A minibinder against an archaeal metallopeptidase family protein

The binder covered a largely helical surface of an archaeal metallopeptidase family protein, where aromatic and aliphatic side chains lay among lysines and glutamates. All structures and binding effects described here were computed, and none was measured.

Target sequence, possibly a single domain of the protein: MDKEEMLLIINDTILNFKKDIDKPFVMFLHKERFSHYLDMMELKKHLEKTPCFVAEMKGGNIFYYCEEIINNLTKNFSSTEKELFIQGITLHELFHIKNKMHVFTGEEAIFSEKLVEKELKAFYPRQYAILDLVTLAK

Starting 72-residue binder: NETYKKFKDDDKEAKFFAEFVKDILLENPELIKGAKRALKMIKKYVNDPKEKKRFEKYEKEILKAIKEVEKQ

Backbone model:
Amino acid sequence: MDKEEMLLIINDTILNFKKDIDKPFVMFLHKERFSHYLDMMELKKHLEKTPCFVAEMKGGNIFYYCEEIINNLTKNFSSTEKELFIQGITLHELFHIKNKMHVFTGEEAIFSEKLVEKELKAFYPRQYAILDLVTLAK
Amino acid sequence: NETYKKFKDDDKEAKFFAEFVKDILLENPELIKGAKRALKMIKKYVNDPKEKKRFEKYEKEILKAIKEVEKQ
Repeated sequence: MDKEEMLLIINDTILNFKKDIDKPFVMFLHKERFSHYLDMMELKKHLEKTPCFVAEMKGGNIFYYCEEIINNLTKNFSSTEKELFIQGITLHELFHIKNKMHVFTGEEAIFSEKLVEKELKAFYPRQYAILDLVTLAK
Repeated sequence: NETYKKFKDDDKEAKFFAEFVKDILLENPELIKGAKRALKMIKKYVNDPKEKKRFEKYEKEILKAIKEVEKQ
């Protein structure tokens, strides 16, 4: 799956989300640049398991993706499973934005992640199941 | 699945969301203080008046759920 196909899936997922997201913008970054931005947000130690993150900027929300990391995590997936994965990682960030919990650390972040997990499992069970497979596969 | 997209009422969504919070805290009571701190942090950083009103609906239902967990 190339970036153009990923972008179509991402934009459709954002557009159809119940809560309007303020001025969403999608960027694909080369892995080196993506790693640099993750380091700035203090998330670098999970690089190979971090296909997407969101930064809240003046004027909107920027969704950063890394094509190489996505392809590495989904290398054994069917086209349908890859689509569900891309929807799932996008929805995970959308729920964090909706919940206003995307900047927390410690116990607050643990609570926030469990809450998003509940929301994904309840409302997007197919996408949740695919995300869970990636976690289990190590 | 289109279920989440079809929530049309903030009050109903807030009650449904609070049931998730209740379930999490029943299974993870050590997170109760973290959940309370999360609510306080969100309240301080939400500046838009429409979002503040929407958050107040969620806060009310979540605090109710937390009190129910603390009684168990």

Each design was made from the baseline, the best design up to that point, and compared with it. Substitutions always refer to the binder.

1. The first design combined p.Lys5Ile and p.Phe20Leu. Lys5, in a loop, only grazed target Asn16 and Lys18, while Phe20, in the first helix, lay against target Leu115, Lys118, Glu119, Ala122 and Phe123. The pair underperformed badly in silico, and no reliable binding mode emerged. Losing the broad aromatic ring was the likelier cause, although neither substitution was tested alone.

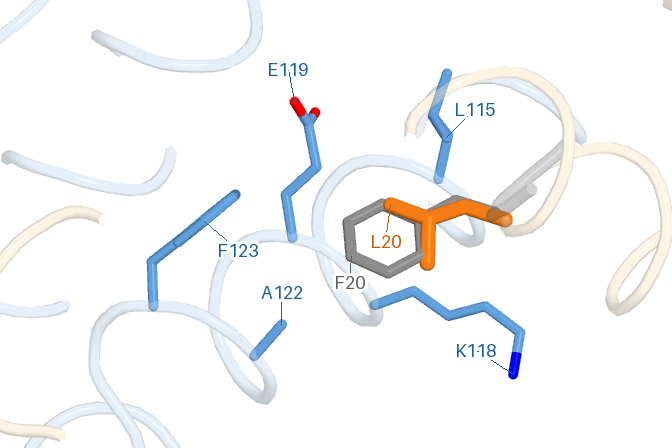
Close-up of p.Phe20Leu, with the old side chain in gray, the new one in orange, and target Leu115, Lys118, Glu119, Ala122 and Phe123 in blue. Only one of the repeated predictions is pictured each time, with dashes for its possible hydrogen bonds; the description keeps to bonds found in a majority of the models.

2. The substitution p.Leu25His altered a first-helix residue resting on target Phe111. This design was expected to be a much weaker binder. The binder settled differently on the target, and His25 kept no consistent contact. A polar imidazole was probably a poor partner for the phenyl ring that leucine had covered.

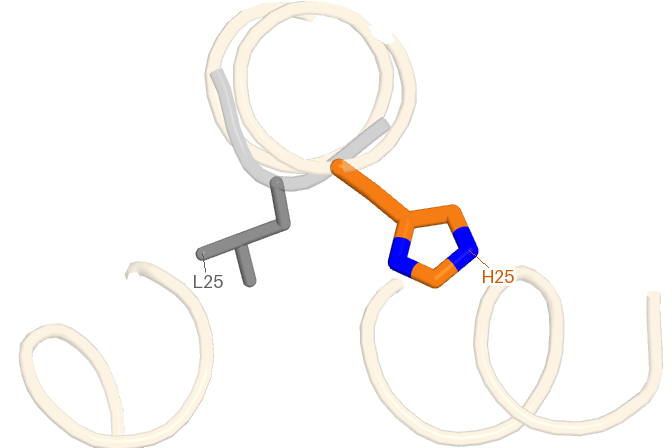
The p.Leu25His site, with the old binder laid onto the new pose and no target residue close enough to draw.

3. With p.Lys8Asp, the charge was reversed at a loop position that had no persistent target contact. Predicted binding was essentially unchanged, and the baseline stayed. Asp8 also remained clear of the target, which probably explained the indifference.

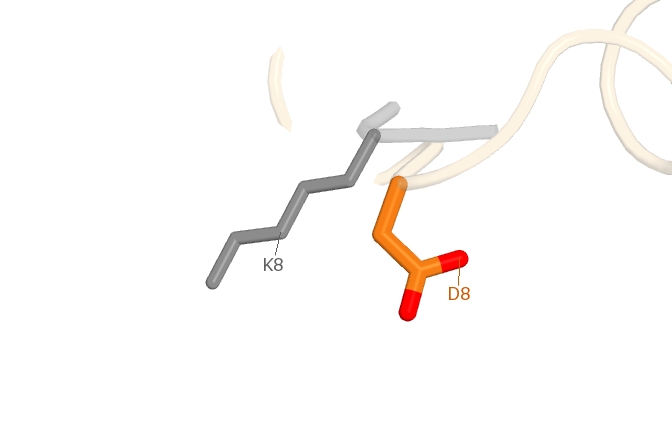
The p.Lys8Asp site, with no target residue near enough to show.

4. Next, p.Phe16Ala was paired with p.Arg37Tyr. Phe16, in the first helix, touched target Phe123, and Arg37, in the second, formed salt bridges with target Glu107 and Glu108. In silico, the design underperformed by a wide margin. Ala16 no longer reached the target, while Tyr37 leaned on Glu108 but had no positive charge to pair with it. Either loss could have been responsible.

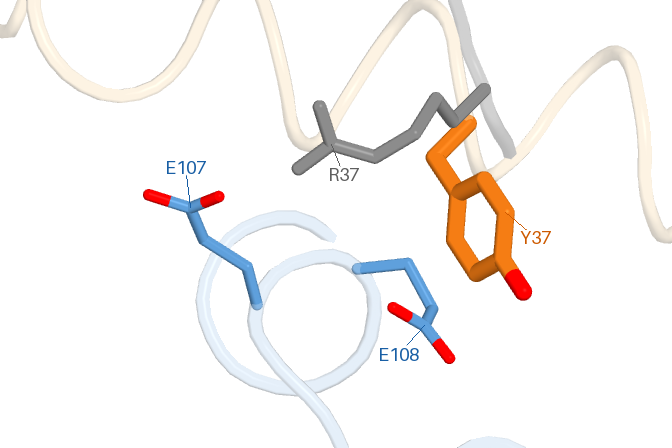
Close-up of p.Arg37Tyr with target Glu107 and Glu108.

5. This design carried p.Phe7Ser and p.Ala35Ser. Phe7, in a loop, made a backbone hydrogen bond to target Lys18, and Ala35, in the second helix, sat against target Phe111. The result was expected to be a weaker binder. Ser7 lost the contact, Ser35 stayed on Phe111, and binder Thr3 picked up target Tyr124. The cost may have come from the missing hydrogen bond or from placing a hydroxyl against a nonpolar ring.

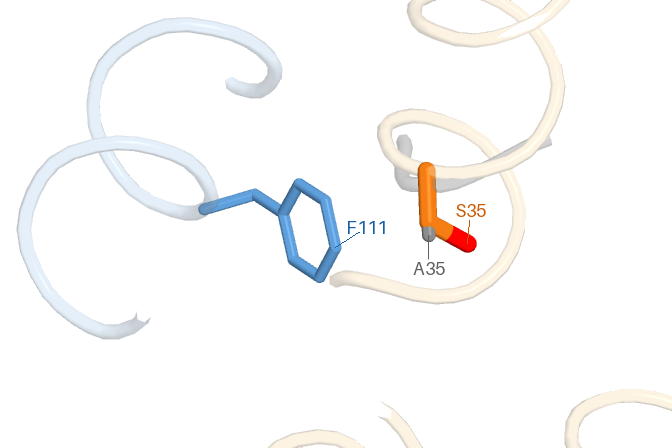
Close-up of p.Ala35Ser beside target Phe111.

6. The substitution p.Ile24Val shortened a first-helix side chain nestled among target Phe111, Lys114, Leu115 and Lys118. It outperformed the starting design in silico and became the baseline. Val24 kept the same neighbors, and binder Val21 now reached target Leu115. Binder Glu27 took over from Asp23 in the salt bridge to target Lys118, and binder Arg54 paired with target Asp20. The smaller side chain may have let the helix seat more snugly.

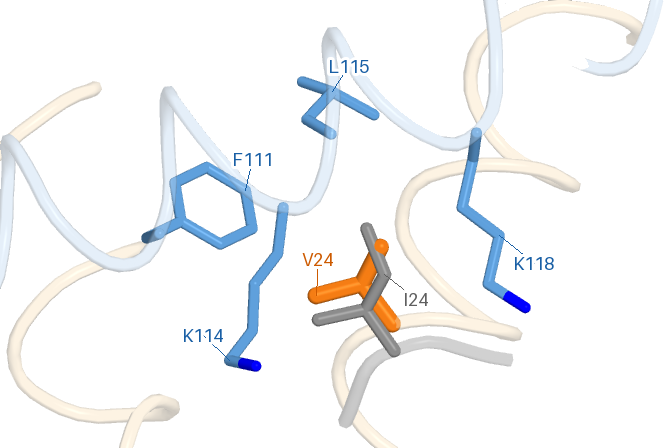
Close-up of p.Ile24Val among target Phe111, Lys114, Leu115 and Lys118.

7. Here p.Ile42Leu accompanied p.Arg54Met. Ile42, in the second helix, contacted target Lys100, Met101 and Phe104, and Arg54, in the third, held the salt bridge to target Asp20. A far weaker binder was predicted. Leu42 kept the same partners and binder Ala38 gained target Phe111, but Met54 made no lasting contact. Leucine's different branching or the removal of the arginine might have mattered; the design could not separate them.

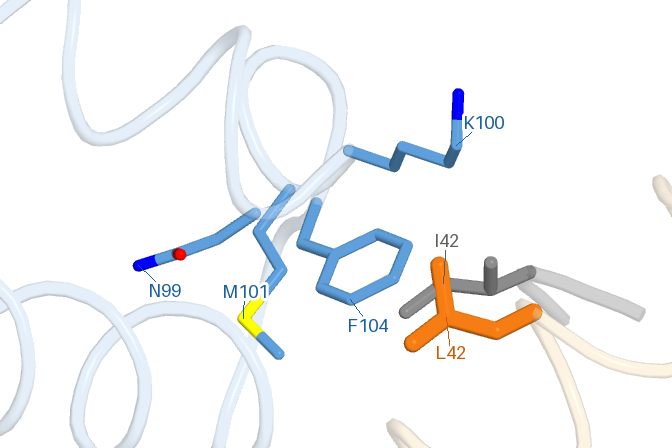
Close-up of p.Ile42Leu with target Asn99, Lys100, Met101 and Phe104.

8. In p.Leu31Val, a second-helix residue touching target Ile110 was trimmed. The design performed on a par with the baseline in silico and was not kept. Val31 shifted to target Phe111, and small gains and losses followed elsewhere, including loss of the salt bridge between binder Arg54 and target Asp20. Either aliphatic side chain appeared to suit this nonpolar patch.

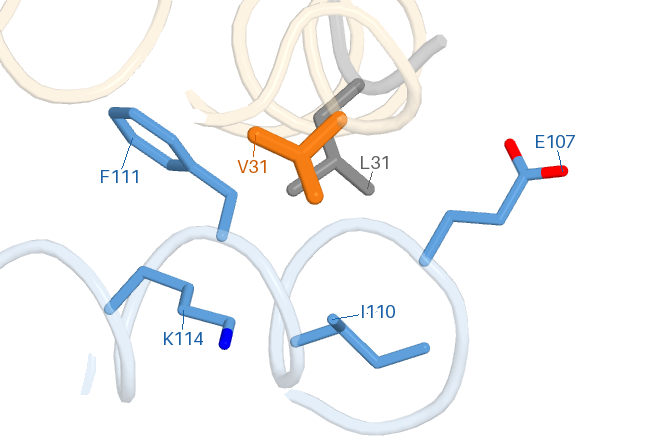
Close-up of p.Leu31Val with target Glu107, Ile110, Phe111 and Lys114.

9. The substitution p.Phe17Met replaced a first-helix ring that lay against target Asn99, Leu115 and Glu119. Binding was expected to be far weaker, and the binder could not be placed with confidence. Methionine is also hydrophobic, so the site probably needed the flat, rigid shape of the ring.

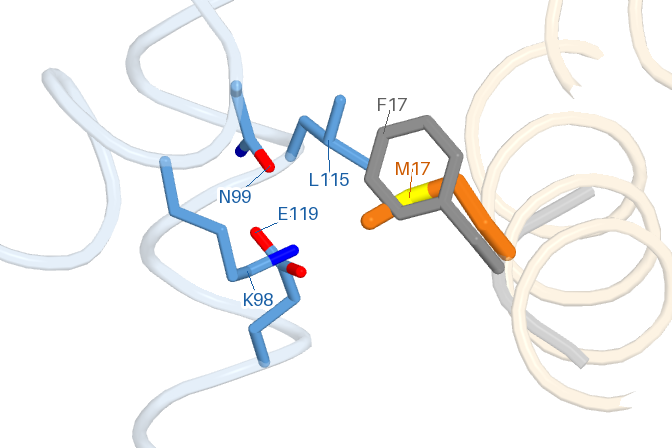
Close-up of p.Phe17Met, laid onto the earlier design's pose, with target Lys98, Asn99, Leu115 and Glu119.

10. Two acidic side chains entered the first helix with p.Phe20Glu and p.Val24Glu. Phe20 had covered target Lys118, Glu119, Ala122 and Phe123, and Val24 had met target Phe111, Lys114, Leu115 and Lys118. The design underperformed severely in silico, yielding no trustworthy arrangement of the complex. Despite the nearby lysines, burying carboxylates against this largely nonpolar stretch was probably too costly, though the blame could not be divided.

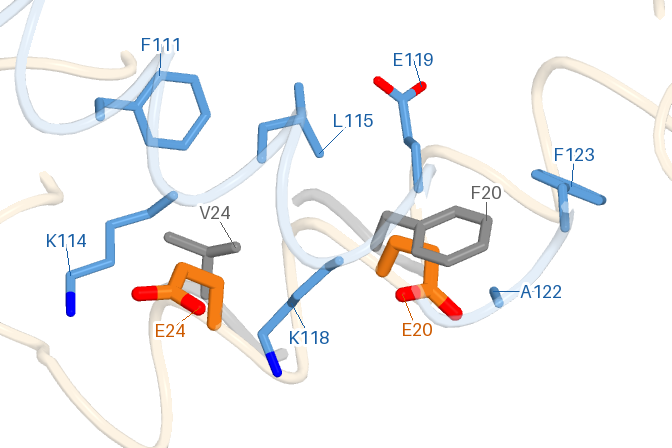
Close-up of p.Phe20Glu and p.Val24Glu with target Phe111, Lys114, Leu115, Lys118, Glu119, Ala122 and Phe123.

11. With p.Leu31Glu, a charge replaced the leucine beside target Ile110. This was expected to be a much weaker binder. Glu31 still touched Ile110 and formed a salt bridge with target Lys114, as did binder Glu30, but binder Arg37 and Ala38 lost their packing against target Glu108. Since valine had been tolerated, the position seemed to need nonpolar character, for which new salt bridges did not compensate.

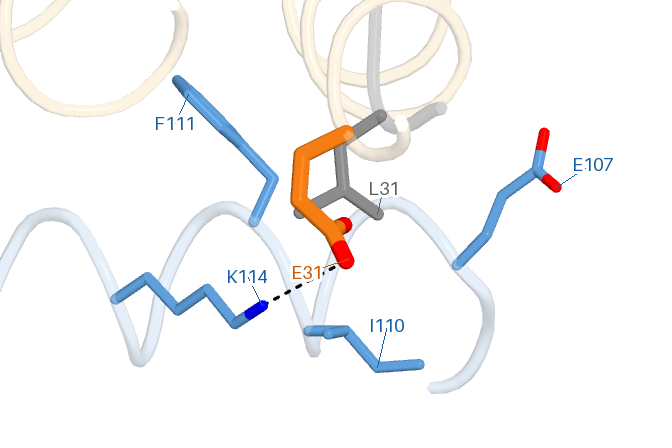
Close-up of p.Leu31Glu with target Glu107, Ile110, Phe111 and Lys114.

12. The substitution p.Gly34Ala added a methyl group in the second helix, where glycine had only brushed target Glu107 and Glu108. The design was expected to be a stronger binder and became the baseline. Ala34 rested against Glu107, although binder Ala38 drew away from Glu108. Alanine probably filled a small gap, and its greater preference for helices may also have helped.

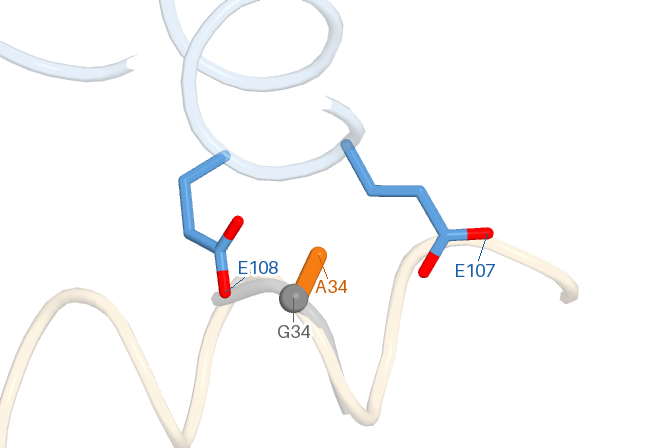
Close-up of p.Gly34Ala with target Glu107 and Glu108.

13. In the N-terminal loop, p.Thr3Ser removed a methyl group from a residue touching target Phe123 and Tyr124. It made little difference in silico, so the baseline stood. Ser3 merely skimmed Phe123, suggesting that the threonine's contacts had contributed little.

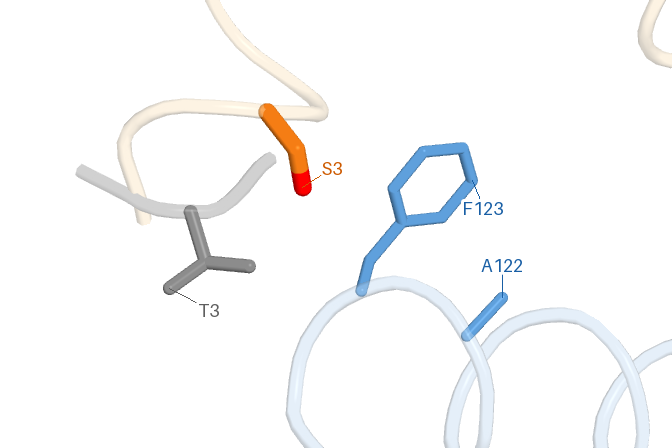
Close-up of p.Thr3Ser, with the old binder laid onto the new pose, showing target Ala122 and Phe123.

14. The substitution p.Glu51Phe changed a third-helix residue that by then made only glancing contact with target Lys100. Expected binding stayed about level, and the change was not kept. Phe51 lay against Lys100, while binder Val24 lost target Leu115. A ring on a flexible, peripheral lysine probably offered little.

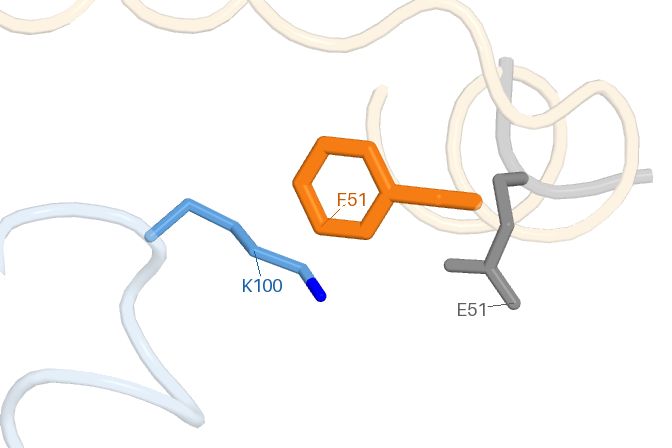
Close-up of p.Glu51Phe with target Lys100.

15. With p.Phe20Tyr, a hydroxyl was added to the ring covering target Lys118, Glu119, Ala122 and Phe123. The design roughly matched the baseline in silico without replacing it. Tyr20 retained the same contacts. Alongside the designs containing leucine or glutamate here, this suggested a preference for an aromatic ring.

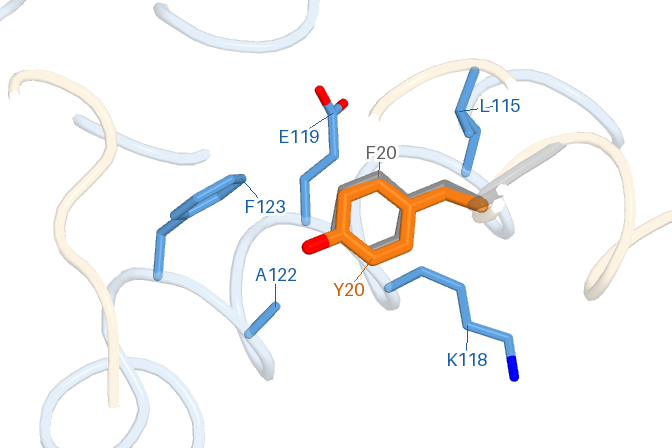
Close-up of p.Phe20Tyr with target Leu115, Lys118, Glu119, Ala122 and Phe123.

16. Both p.Glu13Lys and p.Val21Ala fell in the first helix. Glu13 formed a salt bridge with target Lys18, and Val21 contacted target Phe111 and Leu115. Together they underperformed in silico. Lys13 lost the pairing, Ala21 hardly reached its neighbors, and binder Val24 slipped off Leu115. Thinner nonpolar packing was a plausible cause, but the charge reversal could also have contributed.

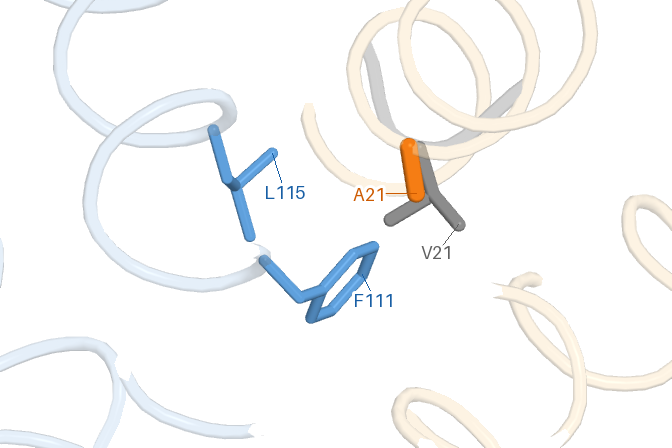
Close-up of p.Val21Ala with target Phe111 and Leu115.

17. The substitution p.Arg54His removed a positive charge that in this baseline lay near target Lys18. Predicted binding hardly moved, and the baseline was retained. His54 made no sustained contact; binder Leu31 gained target Phe111, while binder Val24 lost target Leu115. Arginine thus seemed dispensable, which cast some suspicion on p.Ile42Leu in design 7, though methionine at position 54 was never tested alone.

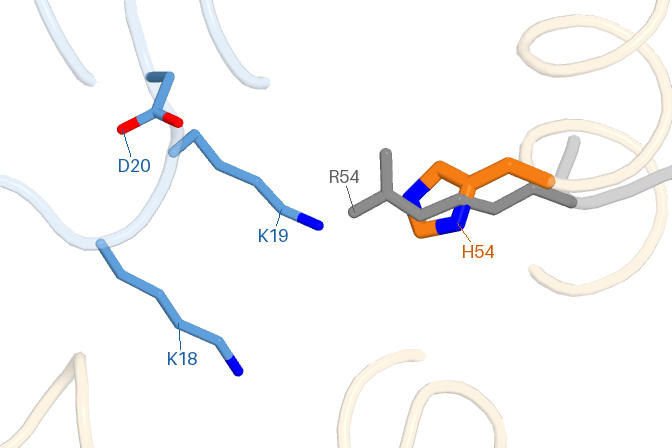
Close-up of p.Arg54His with target Lys18, Lys19 and Asp20.

18. This design joined p.Phe16Arg with p.Tyr45Glu. Phe16 touched target Phe123, while Tyr45, in the second helix, lay along target Lys100 and hydrogen-bonded to its backbone. The combination outperformed the baseline in silico and replaced it. Arg16 stayed against Phe123, but Glu45 had no stable contact, and binder Glu13 and Phe17 let go of target Lys18 and Glu119, respectively. Arginine can lie along an aromatic ring in a way alanine cannot, yet the contacts did not explain the gain, and neither substitution could be credited alone.

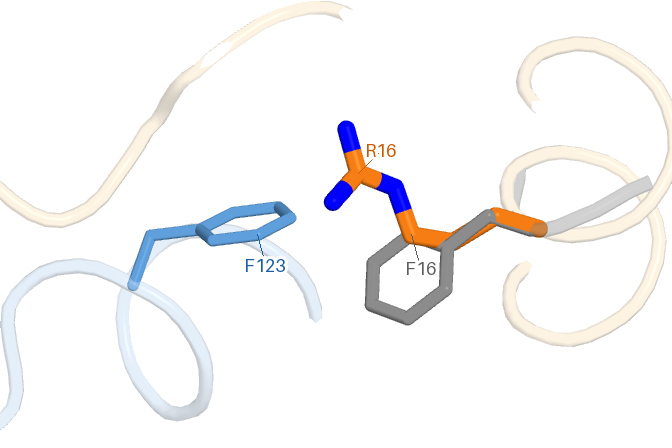
Close-up of p.Phe16Arg with target Phe123.

19. The substitution p.Tyr4Thr shrank a loop residue that contacted target Phe17, Phe95, Lys98, Phe123 and Tyr124. The design was expected to bind about as well as the baseline and was not adopted. Thr4 made no regular contact, while binder Phe17 regained target Glu119. The tyrosine's extensive contacts apparently added little, perhaps because the terminal loop was mobile.

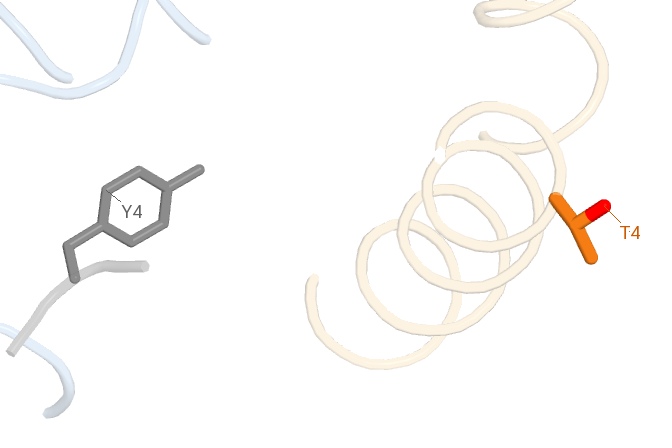
The p.Tyr4Thr site, with the old binder laid onto the new pose and no target residue within drawing range.

The best design overall was design 18, carrying p.Phe16Arg, p.Ile24Val, p.Gly34Ala and p.Tyr45Glu. It had a confidently modelled interface and was expected to be a far stronger binder than the starting design.

Final sequence: NETYKKFKDDDKEAKRFAEFVKDVLLENPELIKAAKRALKMIKKEVNDPKEKKRFEKYEKEILKAIKEVEKQ

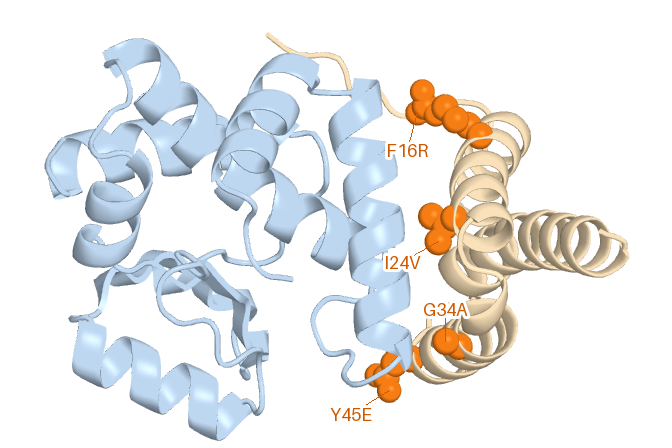
The final complex, with the target in pale blue, the binder in pale orange, and side chains that differ from the start as orange spheres.

For this target, the predictions favored nonpolar cover along the helix bearing its Phe111, Leu115 and Phe123. On the binder, that meant phenylalanine at 17, phenylalanine or tyrosine at 20, valine over isoleucine at 24, leucine at 25, leucine or valine at 31, and alanine over glycine at 34. Paired substitutions gave less certain support for keeping binder Val21 and Ala35 against target Phe111, Ile42 against target Phe104, Arg37 opposite target Glu107 and Glu108, and a long side chain at 16 against target Phe123. Binder positions 3, 4, 8, 51 and 54 each tolerated a change, however well connected some had looked. The predictions argued against removing the central aromatic rings and against putting polar or charged groups into the nonpolar core of the interface, even where a target lysine offered a salt bridge.